Q: An arginine on the target, a DUF3572 domain-containing protein from Methylosinus, sits beside a largely helical patch of nonpolar side chains. How does this nanobody meet it? Both chains are numbered sequentially, with no antibody scheme.

Target: MKIDEMKIEKTRHRLGGEKRAAAPSKSDARSIALRSLVFLAADDDRMGRFLALTGVDPGDIRALMGEEGFQIALLAHICGDEPLLIDFASGENISPESVVAALAALSGPIMD

Starting nanobody: QLQLVESGGGLVQPGGSLRLSCEASGFSLSGGLTAWYRQAPGKQRELVAFILGRSLIYYADSVKGRFTISRDNAKNTVYLQMNSLRPEDTAIYYCAKTDILDDGGLEDYWGKGTPVTVSS

A: That arginine, Arg62, forms a salt bridge with Asp108 and a hydrogen bond with Thr98, both in the binder's CDR3 loop. The CDR2 loop lies across the target's Ala41, Met47 and Pro58. Every structure and every effect on binding here is a computational prediction, not a measurement. Each trial mutates the parent sequence, meaning the best design so far, and only an improvement replaces it.

Q: Is the interaction likely to be reinforced by the binder mutations Leu52→Phe + Ile100→Val + Leu106→Tyr?

A: No, likely undermined. In CDR2, Phe52 keeps the leucine's contacts with target Leu37 and Ala41 and adds Met47 and Ile61. In CDR3, positions 100 and 106 stop sharing target Leu34 and Met65: the valine loses Met65 and the tyrosine loses Leu34, though each finds other partners. The pose shifts, suggesting that the new shapes disturb the fit.

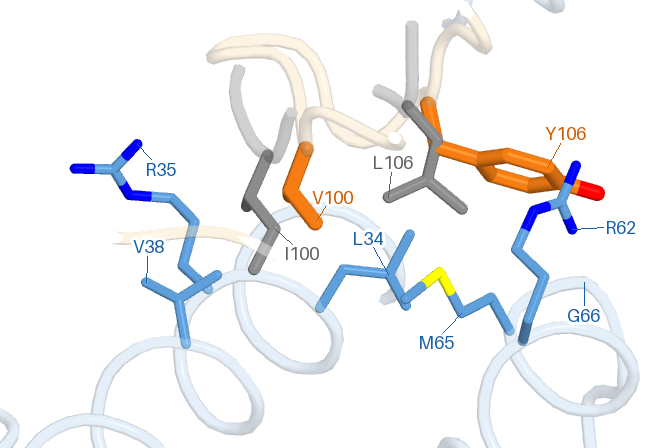
Leu106→Tyr and Ile100→Val near target Leu34, Val38, Arg62 and Met65, with the old binder overlaid on the new pose, old side chains gray, new ones orange and target residues blue. These views use one predicted model apiece and draw its polar contacts as dashes; only those that persist from model to model count as bonds in the text.

Q: Is Leu52→Arg + Asp102→Arg expected to keep, gain or lose binding?

A: Likely to lose a great deal. The variant has no reliable pose, so its contacts are unknown. In the parent sequence, Leu52 rests on target Leu37 and Ala41, while Asp102 in CDR3 only grazes target Ser31. Burying a charge on that nonpolar patch is a plausible cost, though either arginine could contribute.

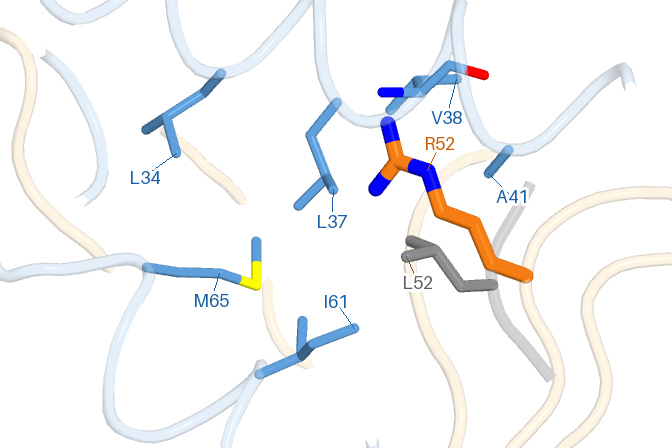
Leu52→Arg, overlaid on the earlier pose, near target Leu37, Ala41 and Ile61.

Q: Statement: Gly32→Ala + Thr98→Leu would impair recognition of the target. True?

A: Not true; predicted recognition stays about steady. Position 32 in CDR1 makes no lasting contact either way. Leu98 gives up the hydrogen bond to target Arg62 but still lies against it and reaches Met65, perhaps an even trade. Binder Ser55 also goes from hydrogen bonding with target Asp44 to simply touching it.

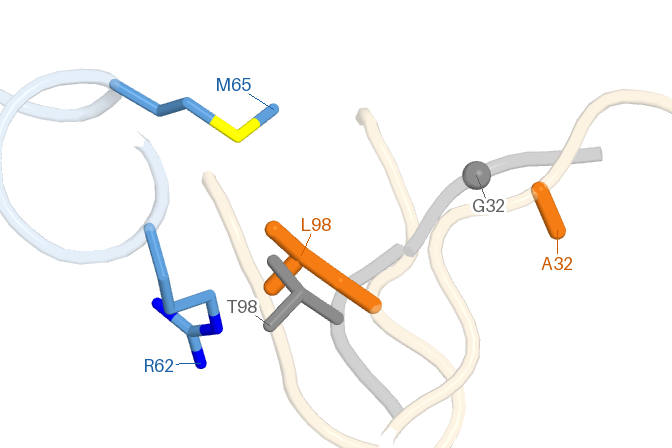
Thr98→Leu and Gly32→Ala, with target Arg62 and Met65.

Q: So if I introduce Asp103→Tyr + Asp108→Gly, does binding go down?

A: Yes, it is predicted to drop sharply, and no dependable pose emerges. In the parent sequence, the backbone of Asp103 hydrogen bonds to target Ser27, and Asp108 pairs with target Arg62. Glycine cannot make that salt bridge, which may leave CDR3 poorly anchored, but this trial does not separate the two mutations.

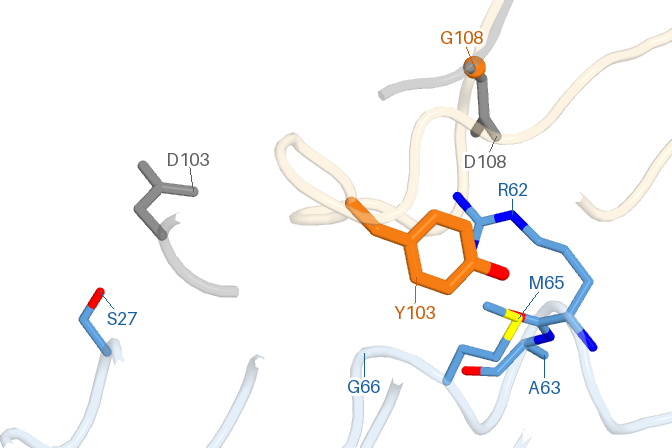
Asp103→Tyr and Asp108→Gly, overlaid on the earlier pose, with target Ser27, Arg62 and Met65.

Q: Is binding impaired by Ile100→Leu + Leu101→Tyr?

A: No, it is expected to be preserved. Leu100 holds on to target Leu34 and Met65 and adds Leu15. Binder position 101, previously just brushing target Ser31, now lies along Arg12, His13 and Arg14, and binder Asp99 forms a salt bridge with that last arginine. The contacts do not explain why these additions bring no gain.

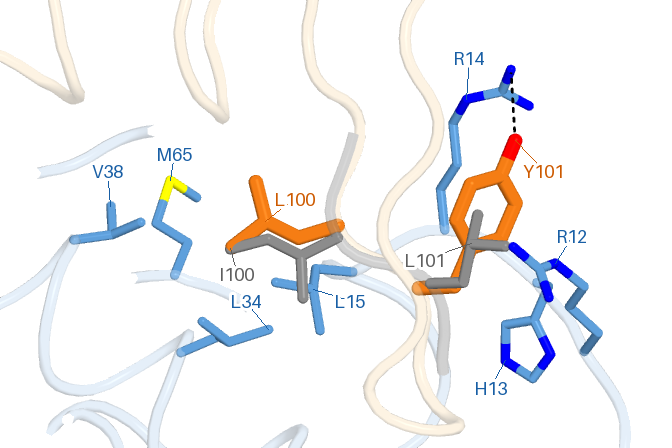
Ile100→Leu and Leu101→Tyr, with the old binder overlaid on the new pose, near target Arg12 to Leu15, Leu34 and Met65.

Q: Is the interaction likely to be reinforced by Arg54→Met + Asp103→Tyr?

A: No, likely left as is. Met54 in CDR2 touches target Ala42 just as the arginine does. Tyr103 loses the backbone hydrogen bond to target Ser27. Since that tyrosine is tolerated here, the earlier large loss more probably comes from removing the binder's Asp108.

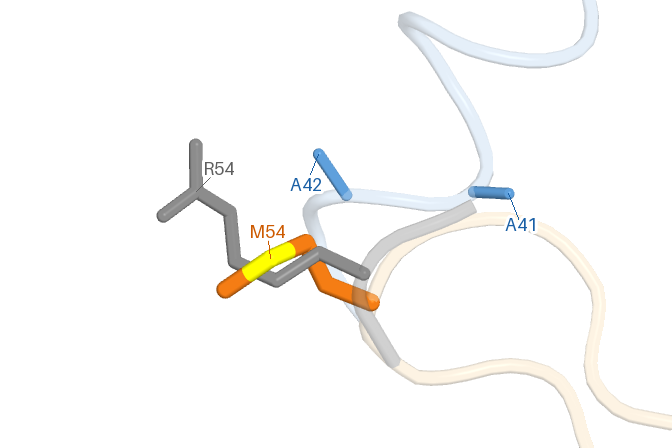
Arg54→Met beside target Ala41 and Ala42.

Q: Should I expect Ser55→Ile + Leu56→Ile to keep, gain or lose binding?

A: Likely to lose binding. Ser55 in CDR2 hydrogen bonds to target Asp44 and the backbone of Ala41, whereas isoleucine offers only a nonpolar contact with Met47. Ile56 keeps target Met47 and leaves Ala41 for Leu51, Pro58 and Ile61. The wider packing, even with a new salt bridge from binder Arg54 to target Asp44, apparently cannot replace the hold around Ala41.

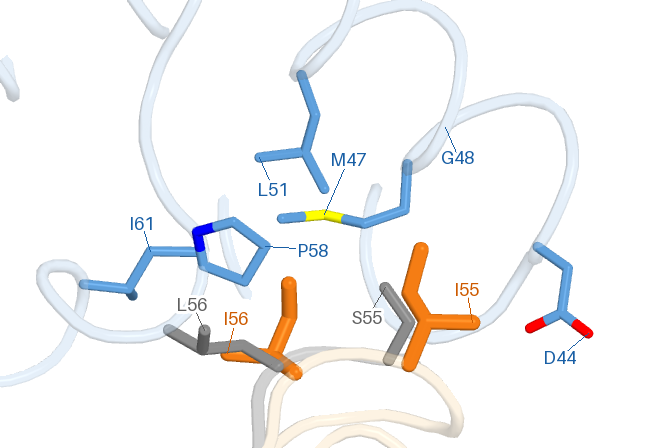
Leu56→Ile and Ser55→Ile, with the old binder overlaid on the new pose, near target Asp44, Met47, Leu51 and Pro58.

Q: Statement: Phe50→Leu + Tyr58→Glu would impair recognition. True?

A: Not true; modelled recognition is about the same. Both CDR2 rings rest on target Pro58, with Phe50 also reaching target Ile61 and Tyr58 reaching target Gly59. Leu50 only skims the proline, while Glu58 stays against it. Binder Leu33 and Leu106 gain contact with target Arg62, which may compensate.

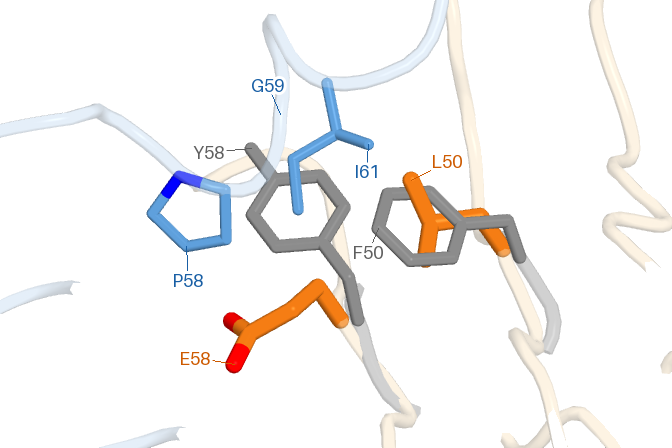
Tyr58→Glu and Phe50→Leu beside target Pro58, Gly59 and Ile61.

Q: If I introduce Ser55→Asp + Thr98→Val + Asp103→Tyr, does binding go down?

A: Yes, predicted binding drops. Asp55 loses the serine's hydrogen bonds and puts a negative charge beside target Asp44. Val98 trades its hydrogen bond to target Arg62 for contact with Met65, and Tyr103 hardly reaches target Ser27. Repulsion is the likeliest cause, since similar changes at 98 and 103 are tolerated in earlier trials.

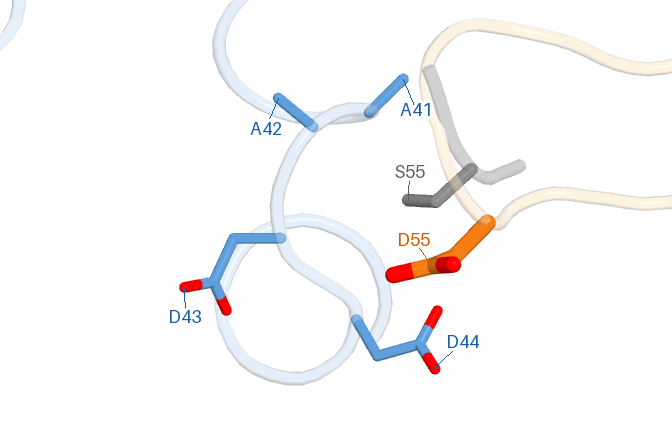
Ser55→Asp beside target Ala41, Ala42, Asp43 and Asp44.

Q: True or false: Tyr58→Asn would boost the binder's affinity.

A: False; computed affinity stays level. The shorter asparagine largely withdraws from target Pro58 and Gly59, while binder Leu33 picks up target Arg62. The ring at binder position 58 seems dispensable in this setting.

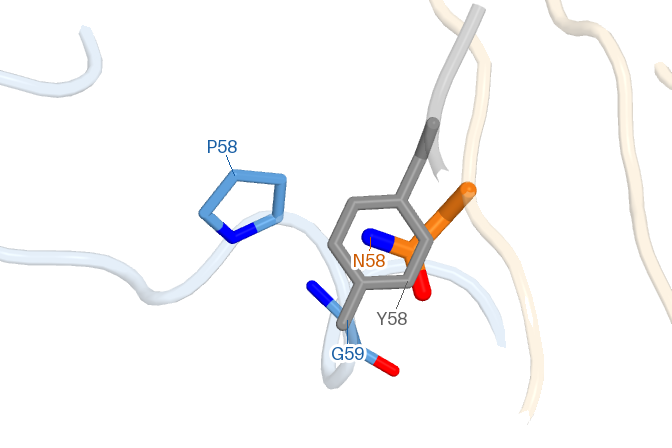
Tyr58→Asn beside target Pro58 and Gly59.

Q: Is binding impaired by Phe50→Thr + Tyr58→Lys + Gly104→Arg?

A: Yes, it is predicted to be severely impaired, with no trustworthy pose to inspect. Both rings over target Pro58 are gone, and a long, charged side chain replaces a CDR3 glycine that skirts target Ser27, Arg30, Ser31 and Leu34. Lost packing, crowding and repulsion from Arg30 could all contribute.

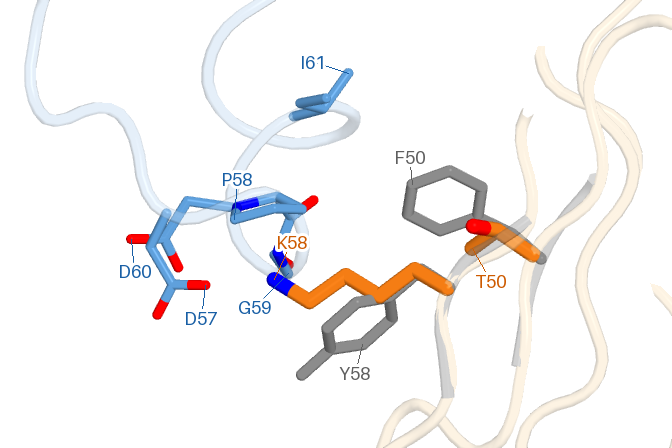
Tyr58→Lys and Phe50→Thr, overlaid on the earlier pose, near target Pro58, Gly59 and Ile61.

Q: Is the interaction likely to be reinforced by Phe50→Tyr?

A: Yes, likely reinforced. The ring stays on target Pro58 and gives up Ile61, while the tyrosine gains a hydrogen bond to the proline's backbone. A hydroxyl that can reach a carbonyl from a ring already in place probably explains the gain. Tyr50 joins the parent sequence.

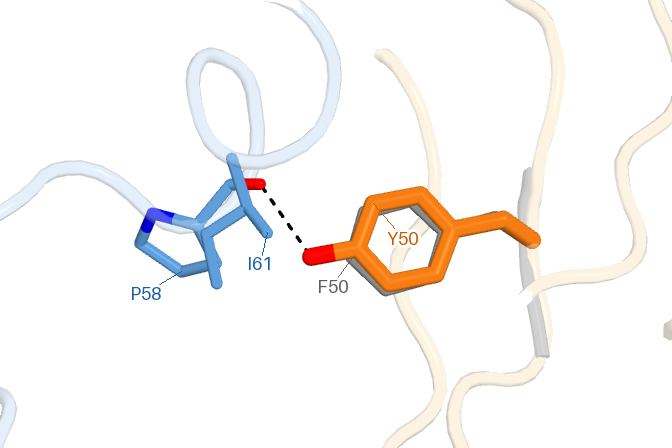
Phe50→Tyr beside target Pro58 and Ile61.

Q: Is the Arg54→Pro variant of this parent sequence expected to keep, gain or lose binding?

A: Likely to keep it. Proline touches target Ala42, as arginine and methionine do, so this contact appears to need neither length nor charge. The parent sequence retains Arg54.

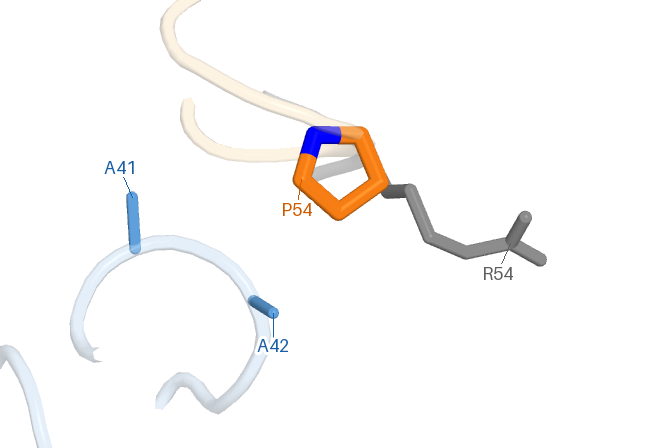
Arg54→Pro, with the old binder overlaid on the new pose, beside target Ala41 and Ala42.

Q: Statement: Gly104→Glu would impair recognition of the target. True?

A: True, predicted recognition is impaired. The glycine lightly touches target Ser27, Arg30, Ser31 and Leu34, but glutamate grazes only Ser27 and forms no salt bridge with Arg30. A side chain here may hold CDR3 away from the helix.

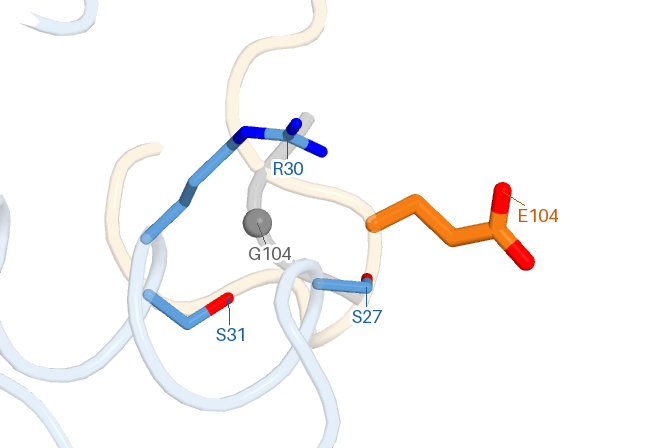
Gly104→Glu near target Ser27, Arg30 and Ser31.

Q: So if I introduce Asp103→Phe + Gly104→Gln, does binding go down?

A: Yes, it is expected to drop. Binder position 103 loses its backbone hydrogen bond to target Ser27, and both new residues merely brush that serine. Glutamine is neutral, which hints that bulk at 104 matters apart from charge, though the phenylalanine may share the blame.

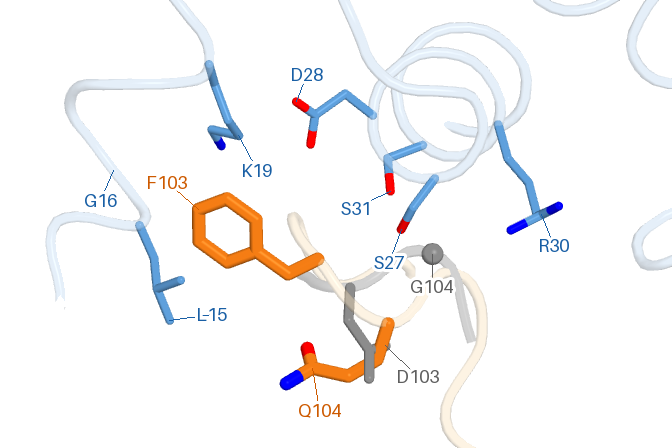
Gly104→Gln and Asp103→Phe near target Ser27, Asp28, Arg30 and Ser31.

Q: True or false: Ser55→Trp would boost affinity for the target.

A: False; predicted affinity goes down. In the current parent sequence, Ser55 hydrogen bonds to the backbone of target Ala41, whereas tryptophan scarcely touches that residue. Together with the isoleucine and aspartate variants, this suggests that the spot suits a small, uncharged hydrogen bond donor.

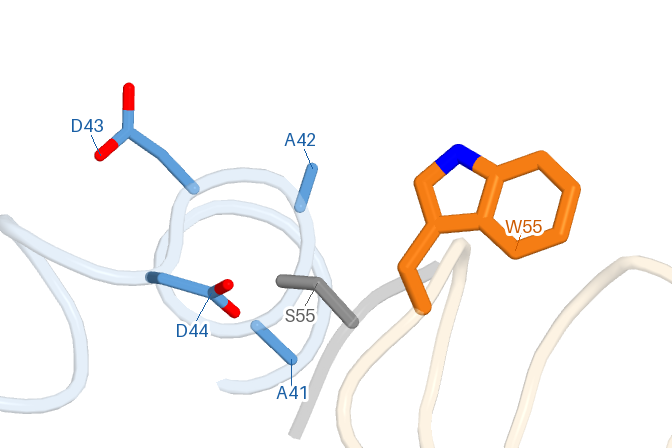
Ser55→Trp near target Ala41, Ala42, Asp43 and Asp44.

Q: Is binding impaired by Gly104→Asp?

A: Yes, modelled binding is impaired. Of the glycine's light contacts along the target helix, only the one with Ser31 remains. Even this shorter side chain is costly, so the loop may need the room, or the backbone angles, that glycine allows.

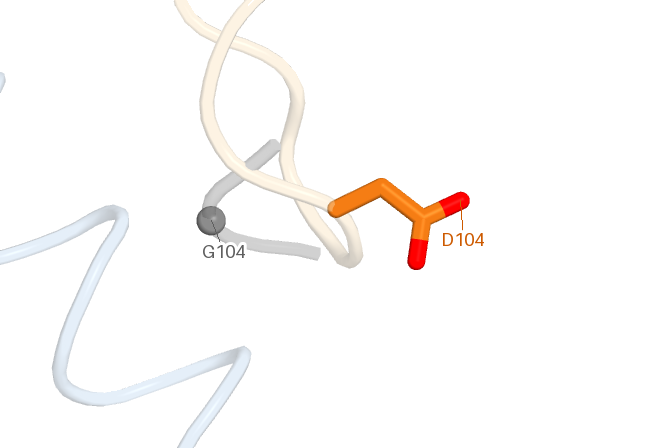
Gly104→Asp, with the old binder overlaid on the new pose and no target residue near enough to draw.

Q: Is the interaction likely to be reinforced by Thr34→Asn + Leu56→Phe + Thr98→Leu?

A: Yes, likely reinforced. In this parent sequence Leu56 rests only on target Met47, while Phe56 spans Ala41, Met47, Leu51 and Pro58. Binder position 34, in CDR1, has no stable contact before or after. Leu98 exchanges its hydrogen bond to target Arg62 for contact with Met65, and binder Tyr37 now bonds to that arginine, though binder Ser55 loses a hydrogen bond to target Ala41. Better filling of the nonpolar patch by the ring is a reasonable inference, but no variant isolates it. All three mutations enter the parent sequence.

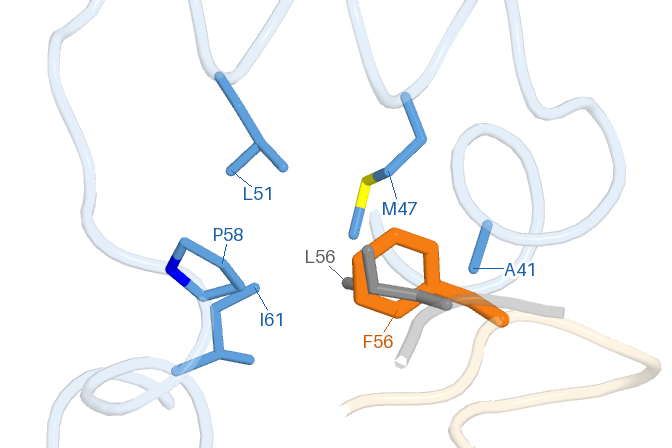
Leu56→Phe among target Ala41, Met47, Leu51, Pro58 and Ile61.

Q: Is Arg54→Pro + Leu98→Thr expected to keep, gain or lose binding?

A: Likely to gain binding. Pro54 sits against target Ala42, replacing the arginine's hydrogen bond to that residue's backbone. Thr98 lets go of target Met65 and restores its hydrogen bond to Arg62. Binder Leu33 and Tyr37 leave that arginine as Leu106 meets it, and framework Leu47 reaches target Gly59. Both exchanges look roughly neutral in earlier trials, so the benefit may depend on their combination or on the surrounding sequence. Both are carried forward.

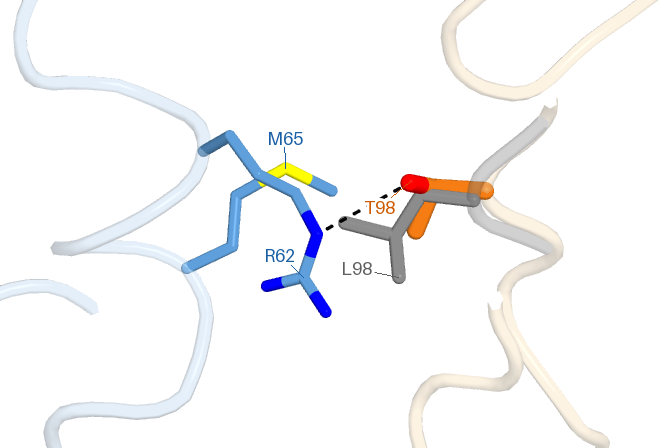
Leu98→Thr beside target Arg62 and Met65.

Q: Which design comes out best overall?

A: The one carrying Thr34→Asn + Phe50→Tyr + Arg54→Pro + Leu56→Phe relative to the start. It is predicted to bind far better than the starting nanobody, with a confidently modelled interface.

Final nanobody: QLQLVESGGGLVQPGGSLRLSCEASGFSLSGGLNAWYRQAPGKQRELVAYILGPSFIYYADSVKGRFTISRDNAKNTVYLQMNSLRPEDTAIYYCAKTDILDDGGLEDYWGKGTPVTVSS

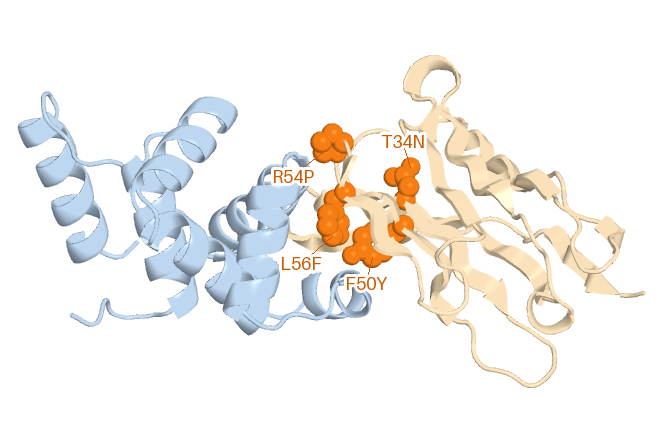
The whole final complex, with the target pale blue, the binder pale orange and side chains that differ from the start as orange spheres.

Q: What does this target want from a binder?

A: In CDR2, the predictions favor nonpolar packing combined with hydrogen bonds to the target's backbone. Tyr50 offers both to target Pro58, Leu52 fits target Leu37 and Ala41, and the small Ser55 bonds to that alanine. The best design also spreads an aromatic ring, Phe56, over target Met47 and Leu51. Binder positions 54 and 58 are more permissive.

In CDR3, they favor an acidic Asp108 opposite target Arg62, supported by Thr98, although leucine can serve there too. Aliphatic side chains at 100 and 106 cover target Leu34 and Met65, and glycine at 104 lets the loop pass close to the helix.

They argue against replacing Gly104 or putting bulk or negative charge at 55. With less certainty, because those mutations come in combinations, they also discourage removing Asp108 or placing a large or charged residue at 52. Added contacts alone are a poor guide, since several variants touch more of the target with no predicted gain.